Student: The target is a bacterial ferredoxin: MKRLEAVRMEQCIGCHSCSLACARLVHKKLSWNTAGIRISSAGGLTTGFEARLCVACDPAPCAEVCPTQALKQRKGGGVIVKHDKCIKCGKCAEVCPVDAIYYETESDLPYLCIHCGRCVPFCPHNCIELREIPTHEEE

The starting binder is a nanobody, numbered sequentially along its chain: QVQLQESGGGLVQAGGSLRLSCKASGIHIHNYFMTWYRQAPGKERELVALIKSNGHEYTVDSVKGRFTISRDNVQNTVYLEMNNLKPEDTAVYYCNALDLRYRRHYWGQGTQVTVSS

Predicted complex (target, then binder):
Amino acid sequence: MKRLEAVRMEQCIGCHSCSLACARLVHKKLSWNTAGIRISSAGGLTTGFEARLCVACDPAPCAEVCPTQALKQRKGGGVIVKHDKCIKCGKCAEVCPVDAIYYETESDLPYLCIHCGRCVPFCPHNCIELREIPTHEEE
Amino acid sequence: QVQLQESGGGLVQAGGSLRLSCKASGIHIHNYFMTWYRQAPGKERELVALIKSNGHEYTVDSVKGRFTISRDNVQNTVYLEMNNLKPEDTAVYYCNALDLRYRRHYWGQGTQVTVSS
């Protein structure tokens, strides 16, 4: 399985094109409130940006705590999202290890990266990629 | 090598208490997402409690108020304090550590908890 990874964030200019592409292409929305990838200032001793997105857990805590299977464990990592089953309980966002499940304020529905890669061509500085999920630690 | 060793299981009467321990070696648990799972005979494994690297704790509704997860970074050990135990809590309890950088899960061998009525 491949996942979206933020691999060259030192080159990120904070344009949010990745988030807008996610919202538009995956969820057909004009704002990034449904985007699974979010960009924020890194702060601290360096100026720069961080990307926050799902890490494709297996087992996925968000699926484990979902009472209706609106988030269901995907084979090889991550989850399948079925918004029509969601009872809007918020438990998935609470247990996310990277805090990358975003409840959209008007619908009260959870949004997260599904690792489709449709945002990748929209980064002008090639900061994000689909990469194979490693099966063991690499040095 | 990374190892997780659960201990503290056993036989207890309903209403009793147990404290499970998960001692880690080969990792520093404060950098990890630590979870307790359980599996009863004939059932799928289910999440019980977790503690994030930032210290945030979560327990599932069926054990909320009865079970508490905690960690001791000096002893490199995660605990599950189980109070007011019920027969439905009978299961093998497993410790899990998640390395978020590589998405590598480490599992212990499990410890049996049996609650008699």

Where do they meet?

Tutor: The site includes the target's V55–P59 and C96–D99 loops, its helical P61, E64, V65, K91, E94 and V95, and its strand residues R3 and I133. It mixes nonpolar prolines and valines with charges and exposed backbone. All the structures and outcomes here are computed, and none is measured. Each variant is compared with the baseline, the best design so far.

Student: The binder's L50, in CDR2, rests against the target's V95. What does L50→Y do?

Tutor: It gives a predicted loss. Tyrosine still touches V95 and adds a hydrogen bond to its backbone, but the binder's Y58 loses contact with the target's E94. The larger ring may disturb its neighbor.

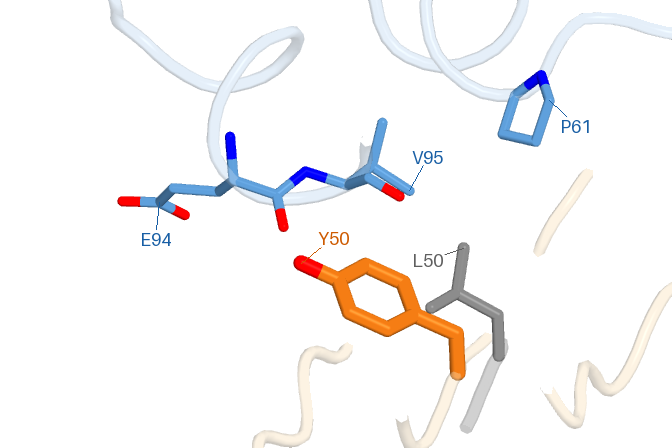
L50→Y beside target P61, E94 and V95, with the old side chain gray, the new one orange and target residues blue. In every panel, a dashed line is a polar contact in that particular model; the text follows the consensus of the predictions, so the two can differ.

Student: The binder's Y58, also in CDR2, lies against target V65, E94 and V95. What about L50→I/Y58→D?

Tutor: That ranks far worse, and the complex has no reliable predicted arrangement. Aspartate removes a broad ring and brings negative charge near the target's E94, a plausible problem, though isoleucine's different branching could contribute too.

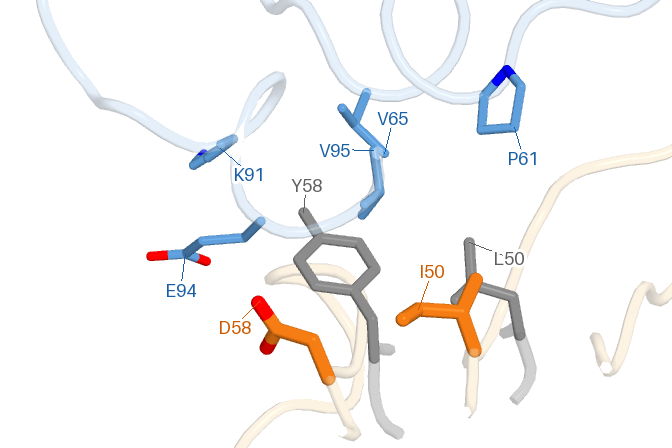
L50→I/Y58→D near target P61, V65, K91, E94 and V95.

Student: And Y58→R alone, at that same ring?

Tutor: It is predicted to bind more weakly, with its placement uncertain. Arginine could in principle pair with the target's E94, but a flexible, charged chain probably covers the two valines less well than tyrosine.

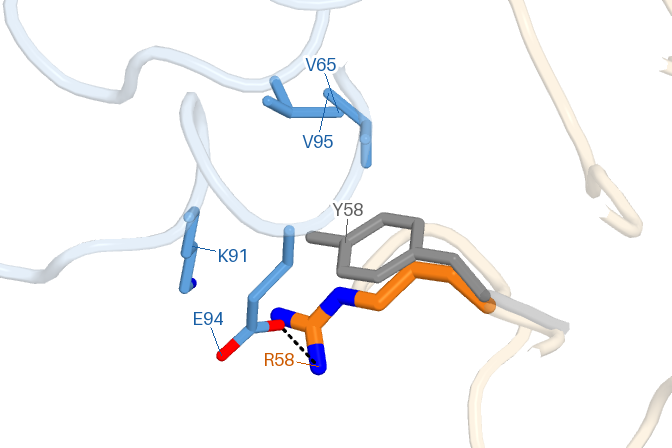
Y58→R with target V65, K91, E94 and V95.

Student: In CDR2, the binder's K52 hydrogen-bonds to the backbone of target E94 and C96, touches V95 and forms a salt bridge with D99. In CDR3, its R103 bonds to the backbone of target A56 and touches V55, I133 and the like-charged R3. How does K52→I/R103→W fare?

Tutor: The predicted loss is large, and no dependable binding mode emerges. Tryptophan removes the charge repulsion but adds bulk, while isoleucine can make none of lysine's polar interactions. Either could be responsible.

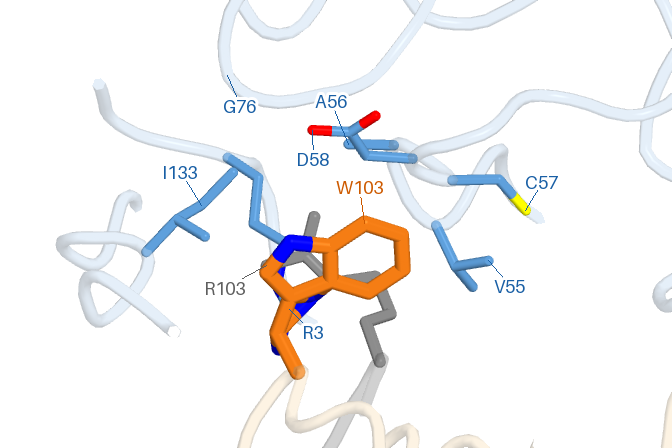
The R103→W substitution among target R3, V55, A56, C57, D58, G76 and I133.

Student: What about K52→L/R103→W, replacing the same two residues?

Tutor: This also ranks far worse, with no trustworthy placement. Neither nonpolar shape at binder position 52 works in this pairing. I suspect the missing amino group, but both variants carry the tryptophan, so the cause stays open.

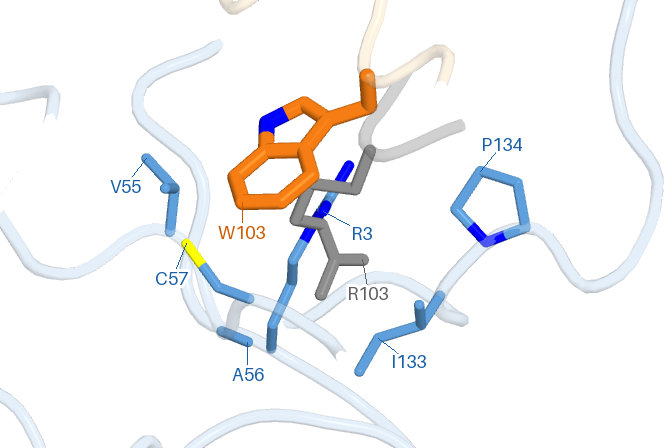
R103→W alongside target R3, V55, A56, C57, I133 and P134.

Student: Back at the leucine touching the target's V95, what happens with L50→K?

Tutor: Weaker binding is predicted, and the docking is unresolved. A charge may be costly against valine. Together with the tyrosine result, this suggests a spot suited to a moderately sized nonpolar side chain.

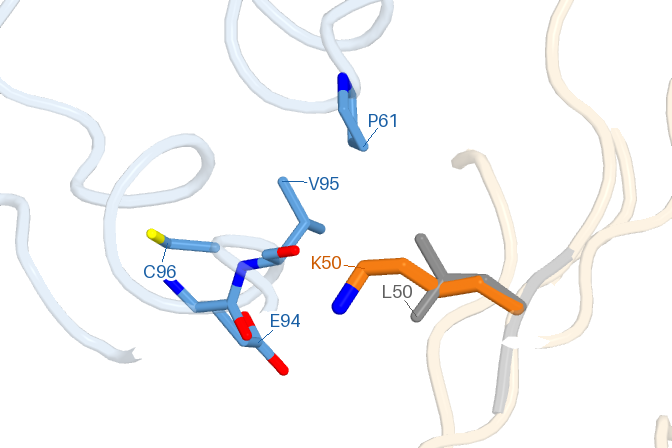
L50→K, laid onto the earlier design's pose, near target P61, E94, V95 and C96.

Student: The binder's F33, in CDR1, sits against target P61 and P97. What about F33→Y?

Tutor: That is a predicted gain, and it becomes the baseline. The ring keeps both prolines and gains a hydrogen bond to the backbone of target V95, although the binder's W107 loses contact with target P59. The added hydroxyl probably finds a partner without upsetting the ring's fit.

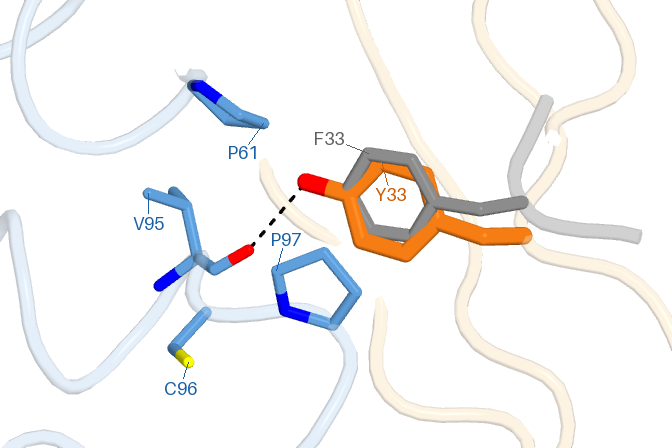
F33→Y against target P61, V95, C96 and P97.

Student: Now Y58→N/Y102→R. The binder's Y58 still covers target V65, E94 and V95, and its Y102, in CDR3, touches target E137.

Tutor: The pair ranks far worse. N58 hydrogen-bonds to target E94 and touches V95 but leaves V65, while R102 has no lasting contact. The binder's H56 loses target E94, and its R103 loses the bond to target A56. Its framework gains contacts, Y37 and R45 with target P59 and L47 with target E64. The binder seems to shift, giving up more than it gains, though neither substitution can be singled out.

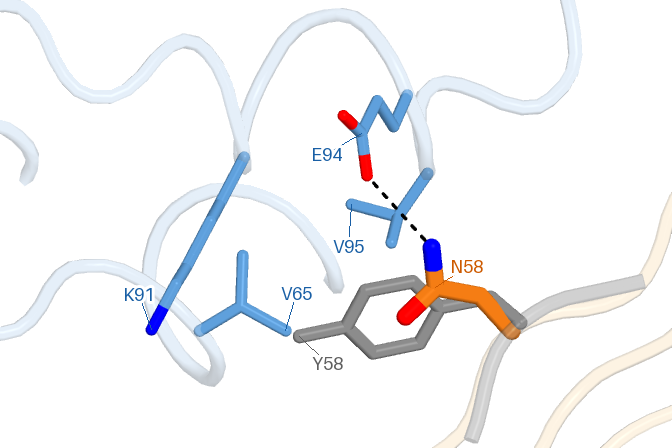
Y58→N near target V65, K91, E94 and V95.

Student: The binder's Y33 has its two prolines and its backbone bond. What does Y33→W do?

Tutor: It is predicted to bind far more weakly, and no clear pose is found. Tryptophan is aromatic too, but it may be too wide here, and it lacks tyrosine's hydroxyl.

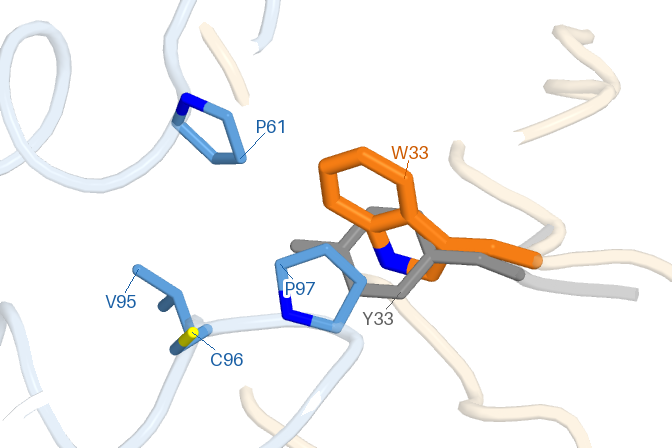
Y33→W beside target P61, V95, C96 and P97.

Student: In this baseline, the binder's R103 bonds to the backbone of target A56 and G76 and touches C57 and I133. Its R104 only grazes target H136 and E137. What about R103→N/R104→H?

Tutor: The ranking is essentially unchanged, so the baseline stays. N103 bonds to the backbone of target A56 and D58 and keeps C57 and I133. H104 just brushes target H136, and the binder's Y33 adds packing against target V95. Backbone bonding may matter more than positive charge at position 103.

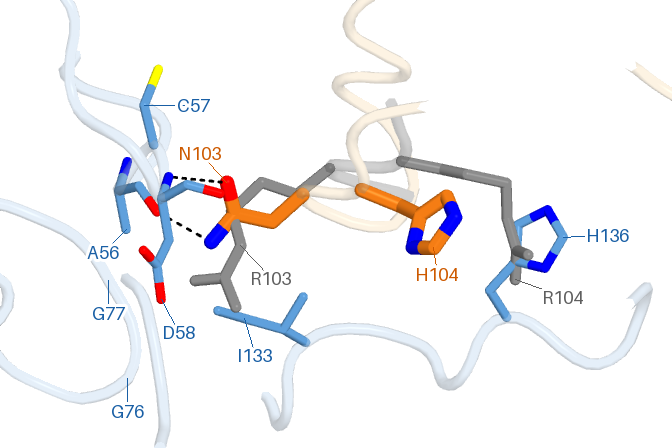
R103→N/R104→H with target A56, C57, D58, G76, G77, I133 and H136.

Student: Y33→R/Y58→F changes both binder tyrosines that touch the target's V95. How does it do?

Tutor: It brings a large predicted loss, with no settled orientation. Arginine gives up the ring against the prolines, which seems more drastic than removing a hydroxyl at position 58. Still, this pair cannot show that phenylalanine is harmless.

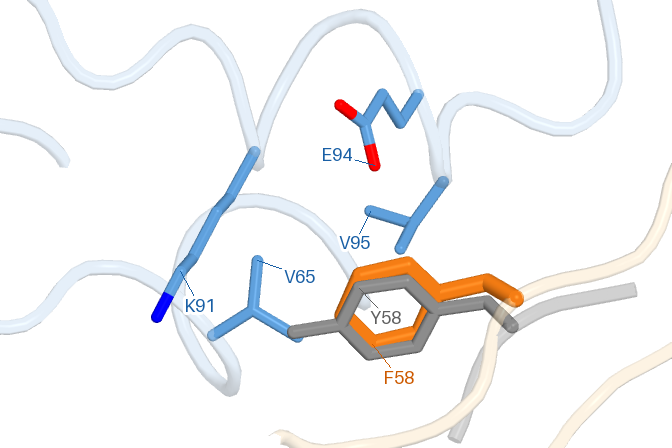
Y58→F near target V65, K91, E94 and V95.

Student: In the binder's CDR3, L100 touches target P97, while H105 bonds to the backbone of target D58 and touches P59. What about L100→I/H105→Y?

Tutor: This ranks better, and both substitutions carry forward. I100 lies against target V98 instead. Y105 keeps the backbone bond and packs against both D58 and P59, and the binder's Y33 adds packing with target V95. A larger ring may cover that loop better, and the branched isoleucine may suit V98, but the credit can't be divided.

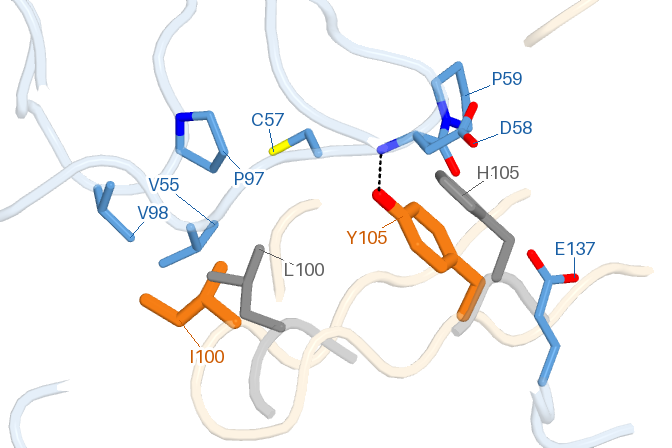
L100→I/H105→Y among target V55, C57, D58, P59, P97, V98 and E137.

Student: The binder's I29, in CDR1, has no persistent target contact, and its I100 touches target V98. What does I29→V/I100→T do?

Tutor: It is predicted to bind more tightly, making it the new baseline. V29 stays out of contact, T100 keeps V98, and the binder's W107 regains target P59. Threonine retains isoleucine's branching near the backbone, which may preserve the fit, but the contacts don't clearly explain the gain.

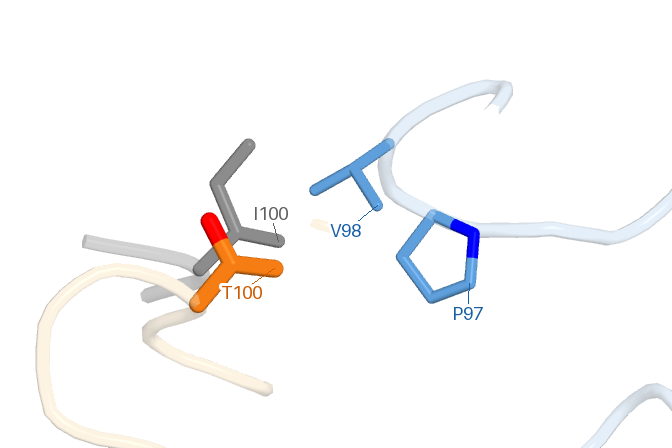
I100→T beside target P97 and V98.

Student: Next is Y33→L/R101→Y. The binder's Y33 touches target P61, V95 and P97 and bonds to V95's backbone. Its R101, in CDR3, hardly reaches target R3.

Tutor: The result is a predicted loss. L33 keeps the prolines but loses V95 entirely. Y101 touches target P134, and its backbone bonds to target R3. The binder's L47 and T100 pick up target V65 and V55 respectively, while its Y37 and L98 lose target P59 and P97. The new contacts perhaps fail to repay the missing ring and hydroxyl, which would fit the other results at position 33.

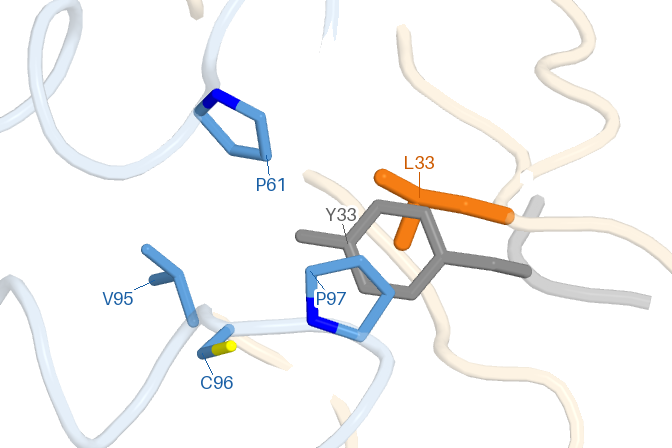
Y33→L with target P61, V95, C96 and P97.

Student: The binder's Y105 now bonds to the backbone of target D58 and P59 and touches both, plus H136. Its Y58 remains on target V65, E94 and V95. What about Y58→L/Y105→K?

Tutor: It ranks far worse. L58 keeps target E94 and V95 but loses V65, and the binder's H56 loses E94. K105 keeps the bond to target D58 and reaches E137, but gives up the other contacts. Losing two broad rings probably thins the packing at both patches, though their shares are unknown.

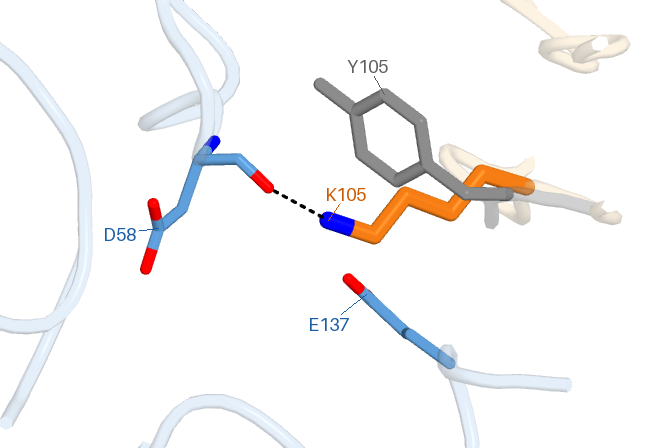
Y105→K near target D58 and E137, with the old binder laid onto the new pose.

Student: And K52→L/Y105→V, replacing the lysine paired with target D99 and that same tyrosine?

Tutor: Much weaker binding is predicted, without a credible pose. Leucine cannot form the salt bridge, and valine probably covers too little of the target's loop. Every variant lacking the binder's K52 fares badly, though each has a second substitution.

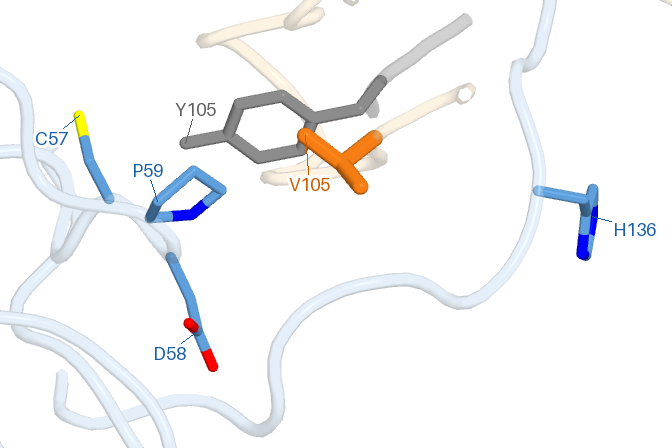
Y105→V beside target C57, D58, P59 and H136.

Student: Which design is best overall?

Tutor: It is the one carrying I29→V/F33→Y/L100→T/H105→Y, which ranks far better than the start and has a moderately confident predicted interface: QVQLQESGGGLVQAGGSLRLSCKASGIHVHNYYMTWYRQAPGKERELVALIKSNGHEYTVDSVKGRFTISRDNVQNTVYLEMNNLKPEDTAVYYCNALDTRYRRYYWGQGTQVTVSS

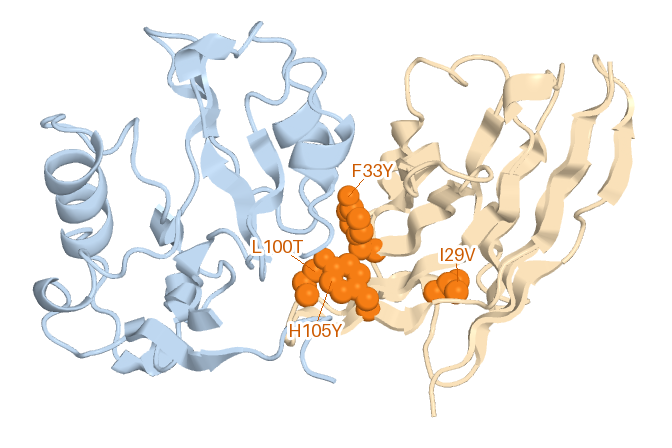
The whole final complex, with the target pale blue, the binder pale orange and side chains that differ from the start as orange spheres.

Student: So what does this target want from a binder?

Tutor: The predictions favor close packing on its prolines and valines, combined with hydrogen bonds to its backbone. The clearest case is tyrosine at binder position 33, covering target P61 and P97 and bonding to V95. Around that same valine, they favor the binder's L50 and Y58, along with K52, which reaches the target's backbone and D99.

In CDR3, the best design puts tyrosine at 105 against target D58 and P59, and threonine at 100 against target V98, although both arrive in paired substitutions. Position 103 appears to accept either arginine or asparagine as a partner for the target's backbone.

The predictions argue against tryptophan at binder position 33, tyrosine or lysine at 50, and arginine at 58. On the less certain evidence of pairs, they also discourage a nonpolar residue at 52 and giving up the rings at 33, 58 or 105. An extra hydrogen bond seems to help only when the surrounding fit survives.